The DUF3775 domain-containing protein from an uncultured Roseobacter species presents a chemically mixed site. Aromatic side chains lie beside charged groups and exposed loop backbone, so a binder must cover nonpolar surface while finding partners for the polar groups it shields from water.

Target sequence: MLDIAVTKVAQIILYGHEIDRAEAELRGFLETLNEDECHSLIAIMWIGRDSFSADEYSEALETAKREAVTPTADYLIGTPHFADHLEAGLELLGTSASDAEQSLL

Starting design, an 84-residue minibinder: MSEKKKKLLESLLDLQKDFEYMDGTSRTGLDYIKRNARKILEKNPGFEEARKRLEDIENKYPEPEDGFKFLEEFIDALIEELEQ

This is the structural model for those sequences.
């Protein structure tokens, strides 16, 4: 079970697709997340980037909890293709990123 | 080949960013860096010298406090072979 609502991840993905003009809004949104949500977000991104496999969500989550020394917004926005990684991560974890994104449009 | 080089450099940037995000001096951080170094080589076949050096580098820097040196030597190995 994810520690961040899928609709929040979808909102971040939509900002990421328009990052050239939406970076300030994305940063503001990320600042509203609590620590558990931030760790879950990073774990989802790592799974989508193939840094962890989908069955390693608990390990990815623990790594994010133990190792985070940089603000989430700086790390995430600085990761190339982060929105694509988040989409892939949601799909690998059994959630339709497309359905969640569509619900926000 | 420039697209293959671009993808390799993006992977190295990802790894460097992960090190900056993490406390790379922890056991968990070092293990993560090692895991991703291996994945980079799996995705980029043809870097046989870097692959052999990765095993050497892992043996040379088994402890977390040397994580920066591990990463530096791995990146150097890939860049050296890329420039061959």
């Amino acid at each position: 079970m994810l520690d961040i609502a899928v609709t929040k991840v979808a909102q971040i993905i939509l900002y990421g697709h328009e990052i050239d003009r939406a970076e300030a809004e994305l940063r503001g949104f990320l600042e509203t997340l609590n620590e558990d949500e931030c760790h879950s977000l990073i774990a989802i991104m790592w799974i989508g980037r193939d840094s962890f496999s989908a069955d390693e969500y608990s390990e990815a989550l623990e790594t994010a909890k133990r190792e985070a020394v940089t603000p989430t917004a700086d790390y995430l926005i600085g990761t190339p293709h982060f929105a694509d990684h988040l989409e892939a991560g949601l799909e690998l974890l059994g959630t339709s990123a497309s359905d969640a994104e569509q619900s926000l449009l | 080949m420039s697209e293959k080089k671009k993808k390799l450099l993006e992977s190295l940037l990802d790894l460097q960013k992960d090190f900056e995000y993490m406390d790379g001096t922890s056991r968990t951080g070092l293990d993560y860096i090692k895991r991703n170094a291996r994945k980079i080589l799996e995705k980029n076949p043809g870097f046989e010298e870097a692959r052999k050096r990765l095993e050497d580098i892992e043996n040379k820097y088994p402890e977390p406090e040397d994580g920066f040196k591990f990463l530096e030597e791995f990146i150097d190995a890939l860049i050296e072979e890329l420039e061959q």

All structures here are models, and every verdict on binding rests on calculation, with no experiment behind it. Each round makes swaps in the working design, the best binder so far.

## Round 1: Y21F + R35K

Y21F + R35K comes out ahead in the prediction and becomes the working design. In the binder's first helix, Tyr21 lies against target Ile42, Trp46, Ala68 and Tyr75; Phe21, lacking the hydroxyl, settles against Ala68, Thr70 and Tyr75. In the second helix, Lys35 preserves arginine's salt bridge to target Glu56. A less polar ring may suit this patch, though either swap could be responsible.

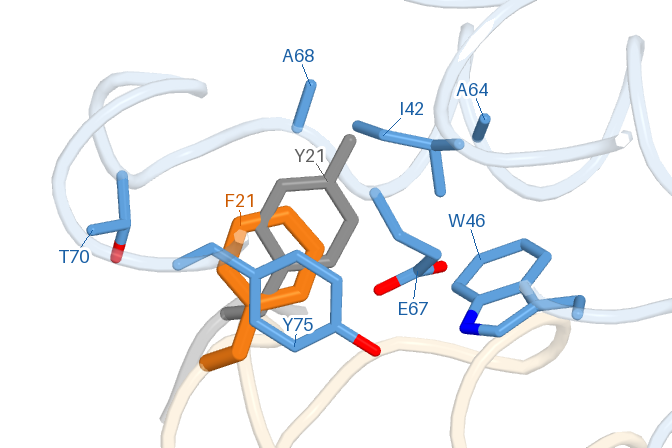
Y21F near target Ile42, Trp46, Ala68 and Tyr75, with the old side chain gray, the new orange and target residues blue. Each close-up shows one of several predicted models, with close polar atoms joined by dashes; the text follows the consensus of the predictions, so the two can differ.

## Round 2: D14L + D18E

D14L + D18E is predicted to be severely damaging and is discarded. Beforehand, first-helix Asp14 touches target Arg49, while binder Asp18 forms a salt bridge to it and a hydrogen bond to target Tyr75. The variant cannot be placed reliably. Removing one carboxylate and extending the other may upset this polar network.

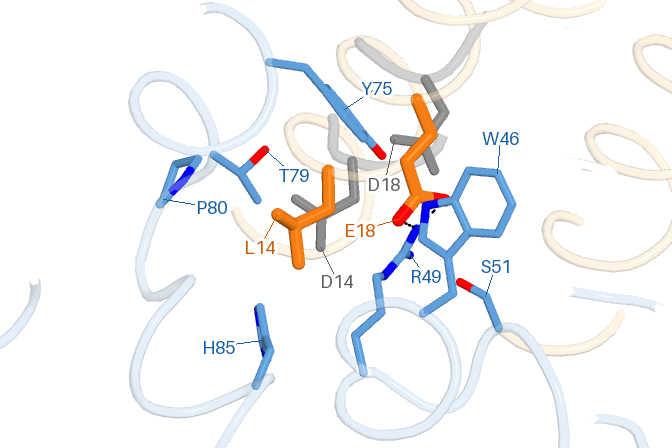
D14L + D18E near target Arg49, Tyr75 and His85.

## Round 3: M1P + E10D

The predicted effect of M1P + E10D is positive, and both swaps stay. Binder position 1 makes no lasting contact, and the shorter Asp10 only grazes target His81, which explains little. The benefit may be indirect, since hydrogen bonds appear from binder Asp14, Asp23 and Tyr32 to target His85, Glu67 and Trp46, respectively.

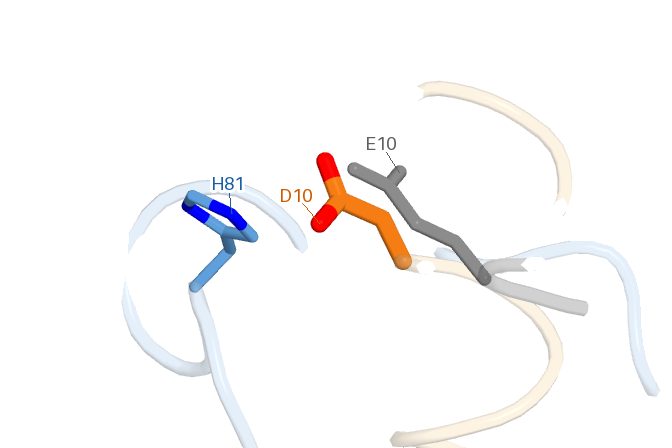
E10D beside target His81.

## Round 4: D10E + D23E + K39R

D10E + D23E + K39R is inferior by the score and is dropped. All three swaps conserve charge. Binder Glu10 still grazes target His81, and Arg39 keeps lysine's bonds to target Asp50. The clearest change is in the binder's loop, where residue 23 trades a backbone hydrogen bond with target Glu67 for contact with Val69, a possible source of the cost.

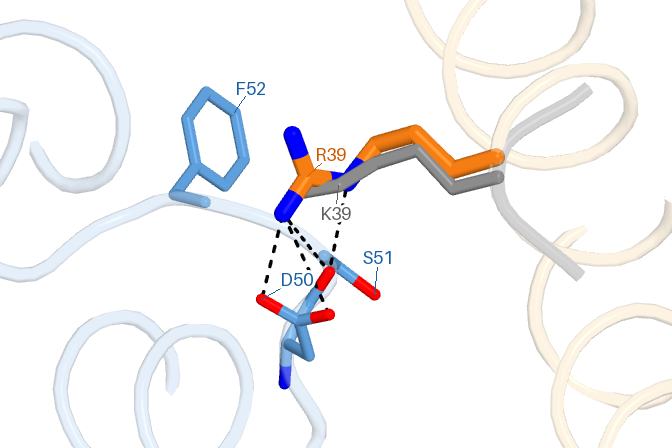
K39R with target Asp50, Ser51 and Phe52.

## Round 5: F21Y + Y32H + K39E

F21Y + Y32H + K39E comes out far behind in the prediction and is rejected. Binder Phe21, by now touching target Ile42 and Trp46, gives way to a tyrosine that misses Ile42 but bonds to the target's Ala64 backbone. In the second helix, the smaller His32 retains only target Phe52, and Glu39 loses the salt bridge to target Asp50. Reduced packing and reversed charge are both plausible causes.

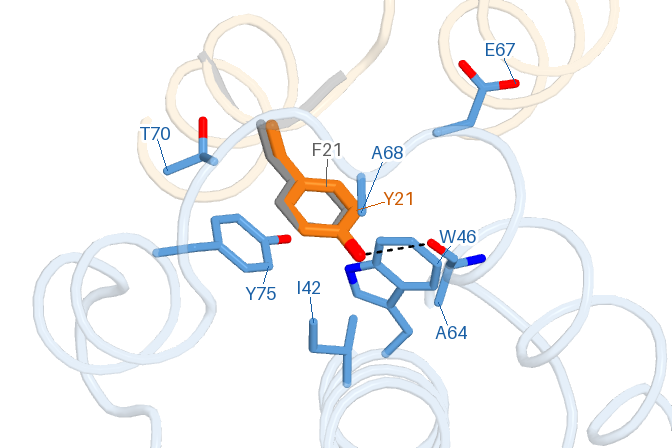
F21Y among target Ile42, Trp46, Ala64 and Tyr75.

## Round 6: K17E + D23N + Y32F

K17E + D23N + Y32F is predicted to boost binding and is carried forward. Binder Glu17 still rests on target Tyr75 and Gly78, and Asn23 keeps the backbone bond to target Glu67. Binder Phe32 gives up hydrogen bonds to target Trp46 and Arg49 but stays against Trp46, Ser51 and Phe52. Its hydroxyl therefore seems dispensable, although no single swap can take the credit.

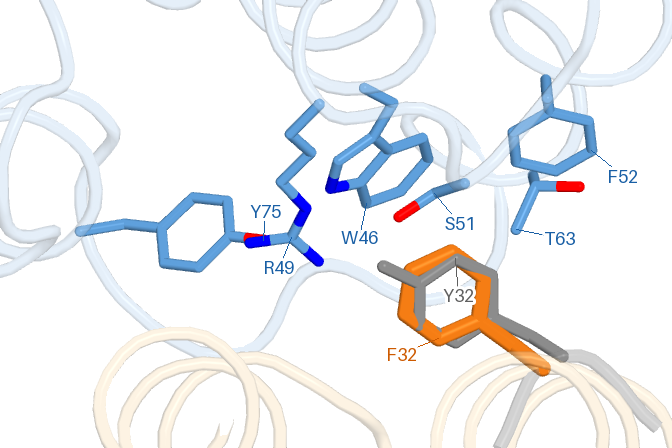
Y32F with target Trp46, Arg49, Ser51 and Phe52.

## Round 7: D14S

On its own, D14S is superior by the score and joins the working design. Binder Asp14 touches target Arg49 and bonds to His85, whereas Ser14 only brushes target Arg49, Thr79 and Pro80. Meanwhile, binder Asp10 gains contact with Pro80. A small neutral residue may let the first helix seat more comfortably.

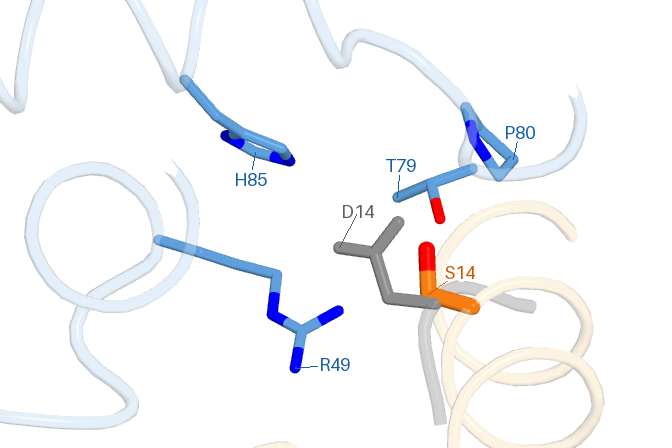
D14S near target Arg49, Thr79, Pro80 and His85.

## Round 8: F21Q + N36R

F21Q + N36R is predicted to diminish binding sharply, so neither swap stays. Binder Gln21 keeps its backbone bond to target Val69 but loses the ring's contacts with Ile42, Trp46 and Ala68. In the second helix, Arg36 abandons a hydrogen bond to target Ser51 and approaches target Arg49. Lost nonpolar packing and repulsion between positive charges could both contribute.

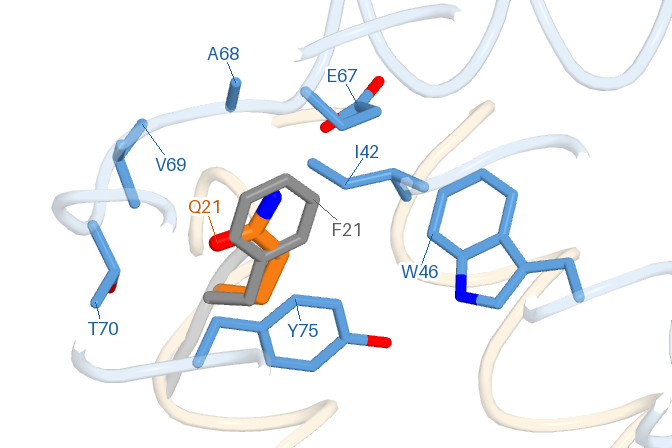
F21Q among target Ile42, Trp46, Ala68 and Tyr75.

## Round 9: L13I + E17A

L13I + E17A is predicted to be tolerated, without a gain that would change the working design. In the first helix, Ile13 meets target Pro80 as leucine does, while Ala17 keeps target Tyr75 and loses Gly78. Both replacements appear to supply enough packing.

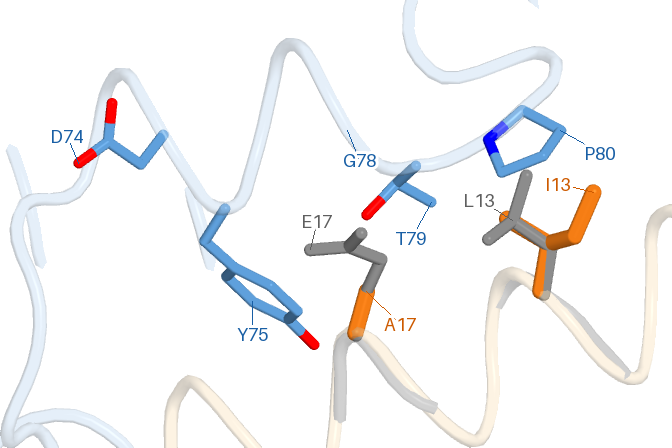
L13I + E17A beside target Tyr75, Gly78 and Pro80.

## Round 10: F19A + N23E + K43R

For F19A + N23E + K43R the predicted effect is negative, and the set is discarded. Second-helix Lys43 bonds to the target's Arg49 backbone and pairs with Asp50, but Arg43 hardly reaches either. Binder Glu23 leans more fully on target Val69, and position 19 has no lasting contact either way. The lost lysine bonds may matter, as may the missing ring's effect on the binder's fold.

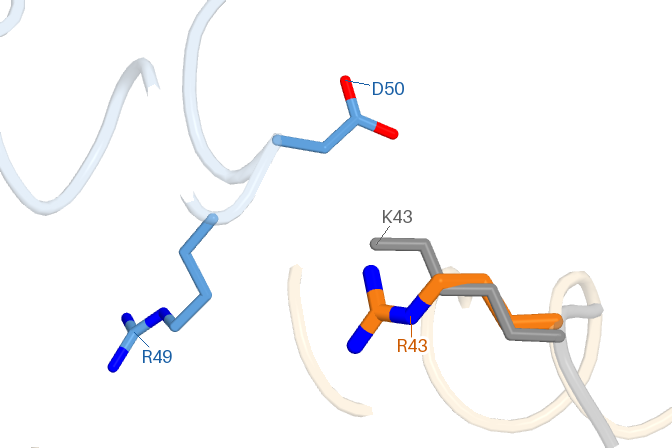
K43R with target Arg49 and Asp50.

## Round 11: T25V + N36F

T25V + N36F comes out behind in the prediction and is not kept. Binder loop position 25 has no steady partner before or after. Binder Phe36 replaces the hydrogen bond to target Ser51 with contact against Arg49, suggesting that a small polar group fits here better than a bulky ring.

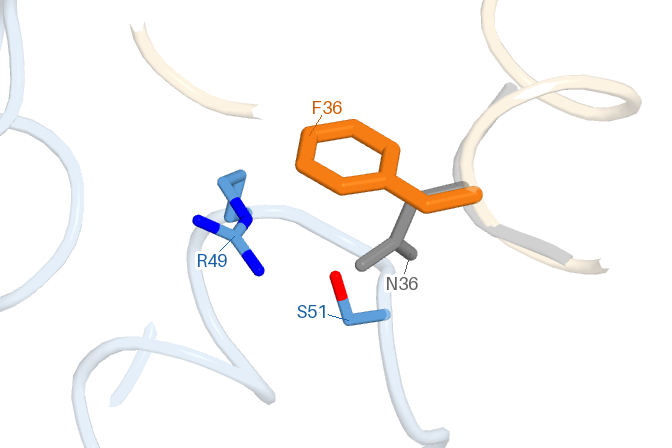
N36F near target Arg49 and Ser51.

## Round 12: M22L + N23E + G29T

M22L + N23E + G29T is predicted to be advantageous, and all three are adopted. In the binder's loop, Leu22 keeps methionine's contacts with target Trp46 and Glu67, and Glu23 restores the backbone bond to Glu67 lost in round 7. Binder Thr29, like glycine, only skims Glu67, while Phe21 gains target Thr70. Glu23 also appears in two losing variants, so any benefit from it may depend on its neighbors.

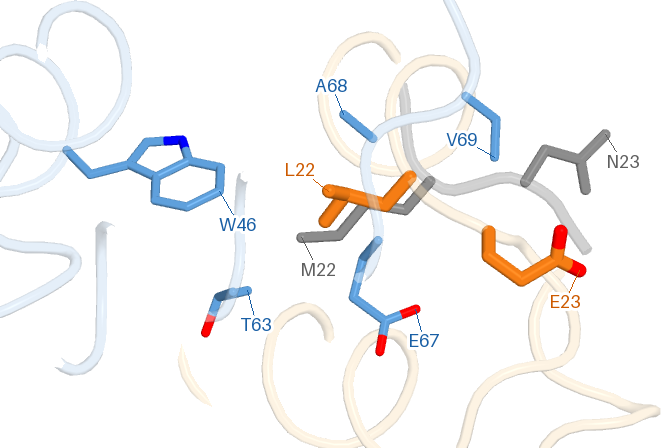
M22L + N23E with target Trp46, Glu67 and Val69.

## Round 13: K5E + E20I

K5E + E20I comes out level in the prediction, and the working design stands. In the first helix, position 5 has no lasting contact, and position 20 only grazes target Val69 and Thr70 with either side chain. Both seem too peripheral for their chemistry to count for much.

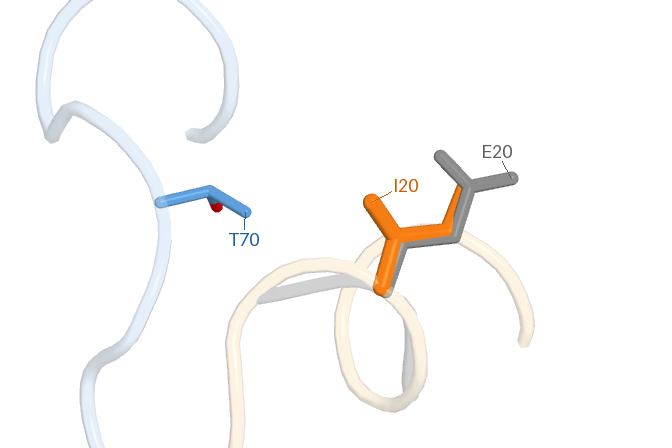
E20I beside target Thr70.

## Round 14: E17A + E49K + E83N

The predicted effect of E17A + E49K + E83N is neutral, and nothing is adopted. Binder Ala17 again holds target Tyr75 while releasing Gly78. Binder positions 49 and 83, in the third and fourth helices, make no steady contact with the target.

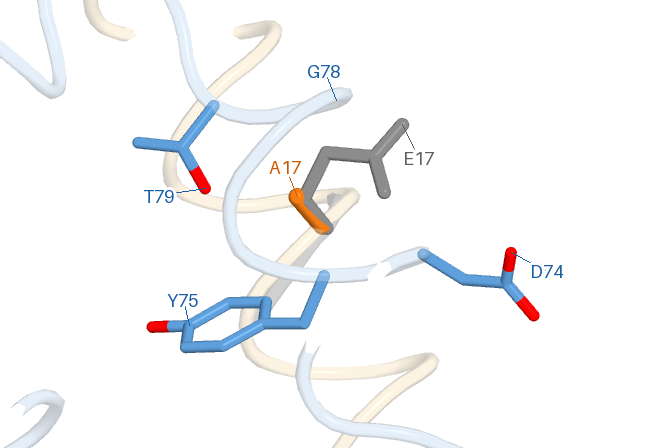
E17A near target Tyr75 and Gly78.

## Round 15: S14D + E23A + K35L

S14D + E23A + K35L is far inferior by the score and is rejected. Binder Asp14 returns to target Arg49, reversing the favorable swap of round 7. Binder Ala23 keeps the backbone bond to target Glu67, but Leu35 cannot replace lysine's hydrogen bond to the target's Ser51 backbone. Positions 14 and 35 are thus the likelier causes.

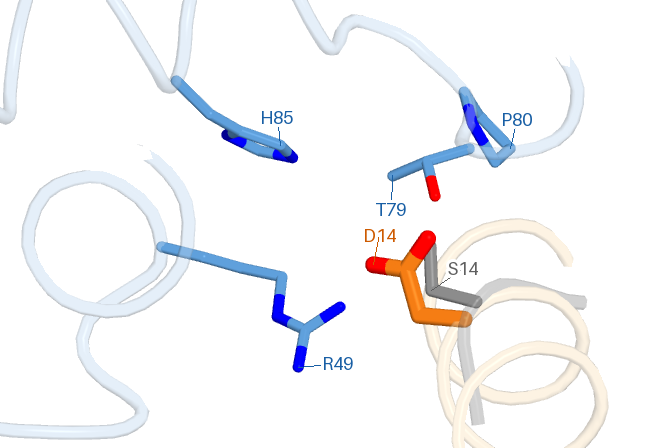
S14D with target Arg49, Thr79, Pro80 and His85.

## Round 16: L13E + E23Q + F32A

L13E + E23Q + F32A is predicted to diminish binding greatly and is dropped. Binder Glu13 still meets target Pro80, and Gln23 retains the backbone bond to target Glu67. Binder Ala32, however, loses the ring's contacts with target Trp46, Ser51 and Phe52, and nearby hydrogen bonds to target Asp50 and Ser51 disappear. The ring may brace the second helix, though the new charge at 13 could also hurt.

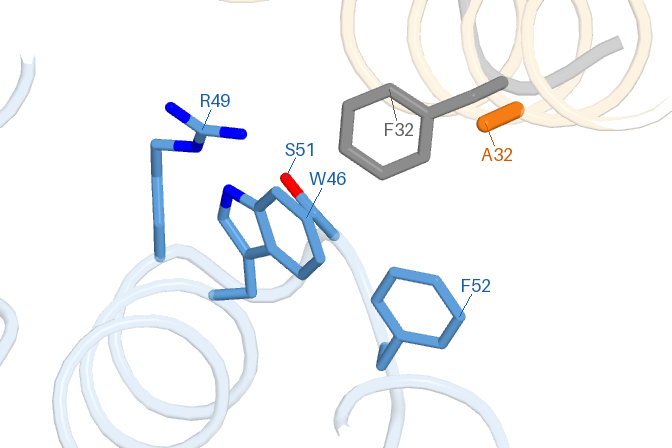
F32A among target Trp46, Ser51 and Phe52.

## Round 17: E17A

Alone, E17A is predicted to be tolerated but brings no gain, so Glu17 stays. Alanine keeps the contact with target Tyr75 and loses Gly78. With the swap isolated, both that lost contact and the carboxylate appear to add little.

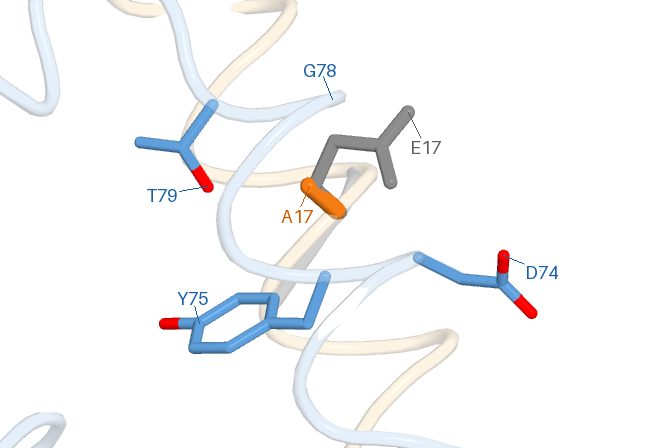
E17A beside target Asp74, Tyr75 and Gly78.

## Round 18: L22V + E23R

The predicted effect of L22V + E23R is strongly negative, and both are discarded. The binder's shorter Val22 touches target Glu67 but no longer reaches Trp46. Binder Arg23 loses the backbone bond to Glu67 and rests on target Val69 instead. Together these changes probably loosen the loop's hold.

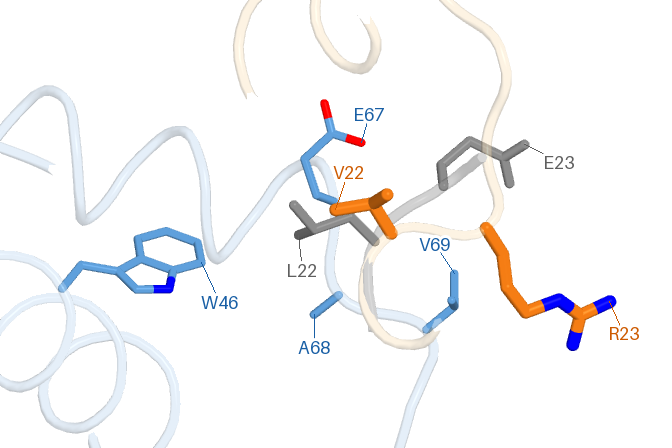
L22V + E23R with target Trp46, Glu67 and Val69.

## Round 19: D18Y + T29I + K39R

D18Y + T29I + K39R comes out far behind in the prediction and is not kept. No dependable bound arrangement emerges, so the new contacts are unknown. Tyrosine cannot reproduce binder Asp18's salt bridge to target Arg49, and round 2 also loses its placement when Asp18 changes. This points to position 18, though neither round isolates it.

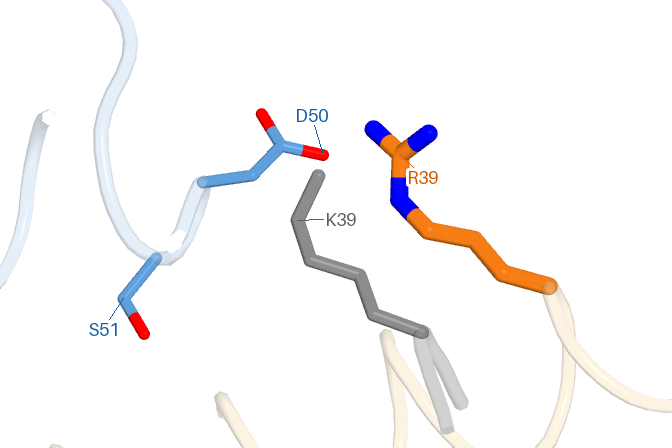
K39R near target Asp50 and Ser51, with the variant laid onto the earlier design's pose.

## The final design

The best design overall is that of round 12, which comes out far ahead of the start in the prediction and has a confidently modelled interface. It carries M1P + E10D + D14S + K17E + Y21F + M22L + D23E + G29T + Y32F + R35K.

Final sequence: PSEKKKKLLDSLLSLQEDFEFLEGTSRTTLDFIKKNARKILEKNPGFEEARKRLEDIENKYPEPEDGFKFLEEFIDALIEELEQ

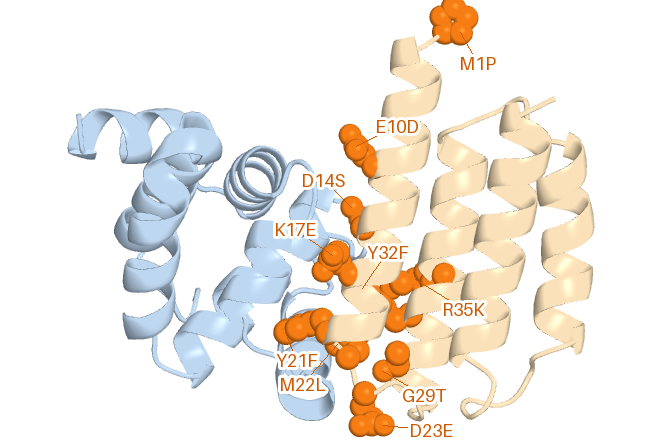
The final complex, with the target pale blue, the binder pale orange and side chains that differ from the start as orange spheres.

## What this target wants

The predictions favor a nonpolar center around target Trp46, built from phenylalanines at binder positions 21 and 32 and a side chain with leucine's reach at 22. Polar contacts surround it. Binder Asp18 pairs with target Arg49 and Tyr75; binder Lys35 and Asn36 bond to target Ser51; and binder Lys39 and Lys43 complement target Asp50. Target Glu67 is held by binder Ser26, Thr28 and the backbone of residue 23. Serine is favored over aspartate at binder position 14, and leucine or isoleucine suits 13, while 17 and 20 accept the alternatives tried.

The changes to avoid, inferred mostly from combined swaps, are removing either phenyl ring, shortening residue 22, replacing Asp18, putting bulk or positive charge at 36, and giving up the lysine bonds along the second helix.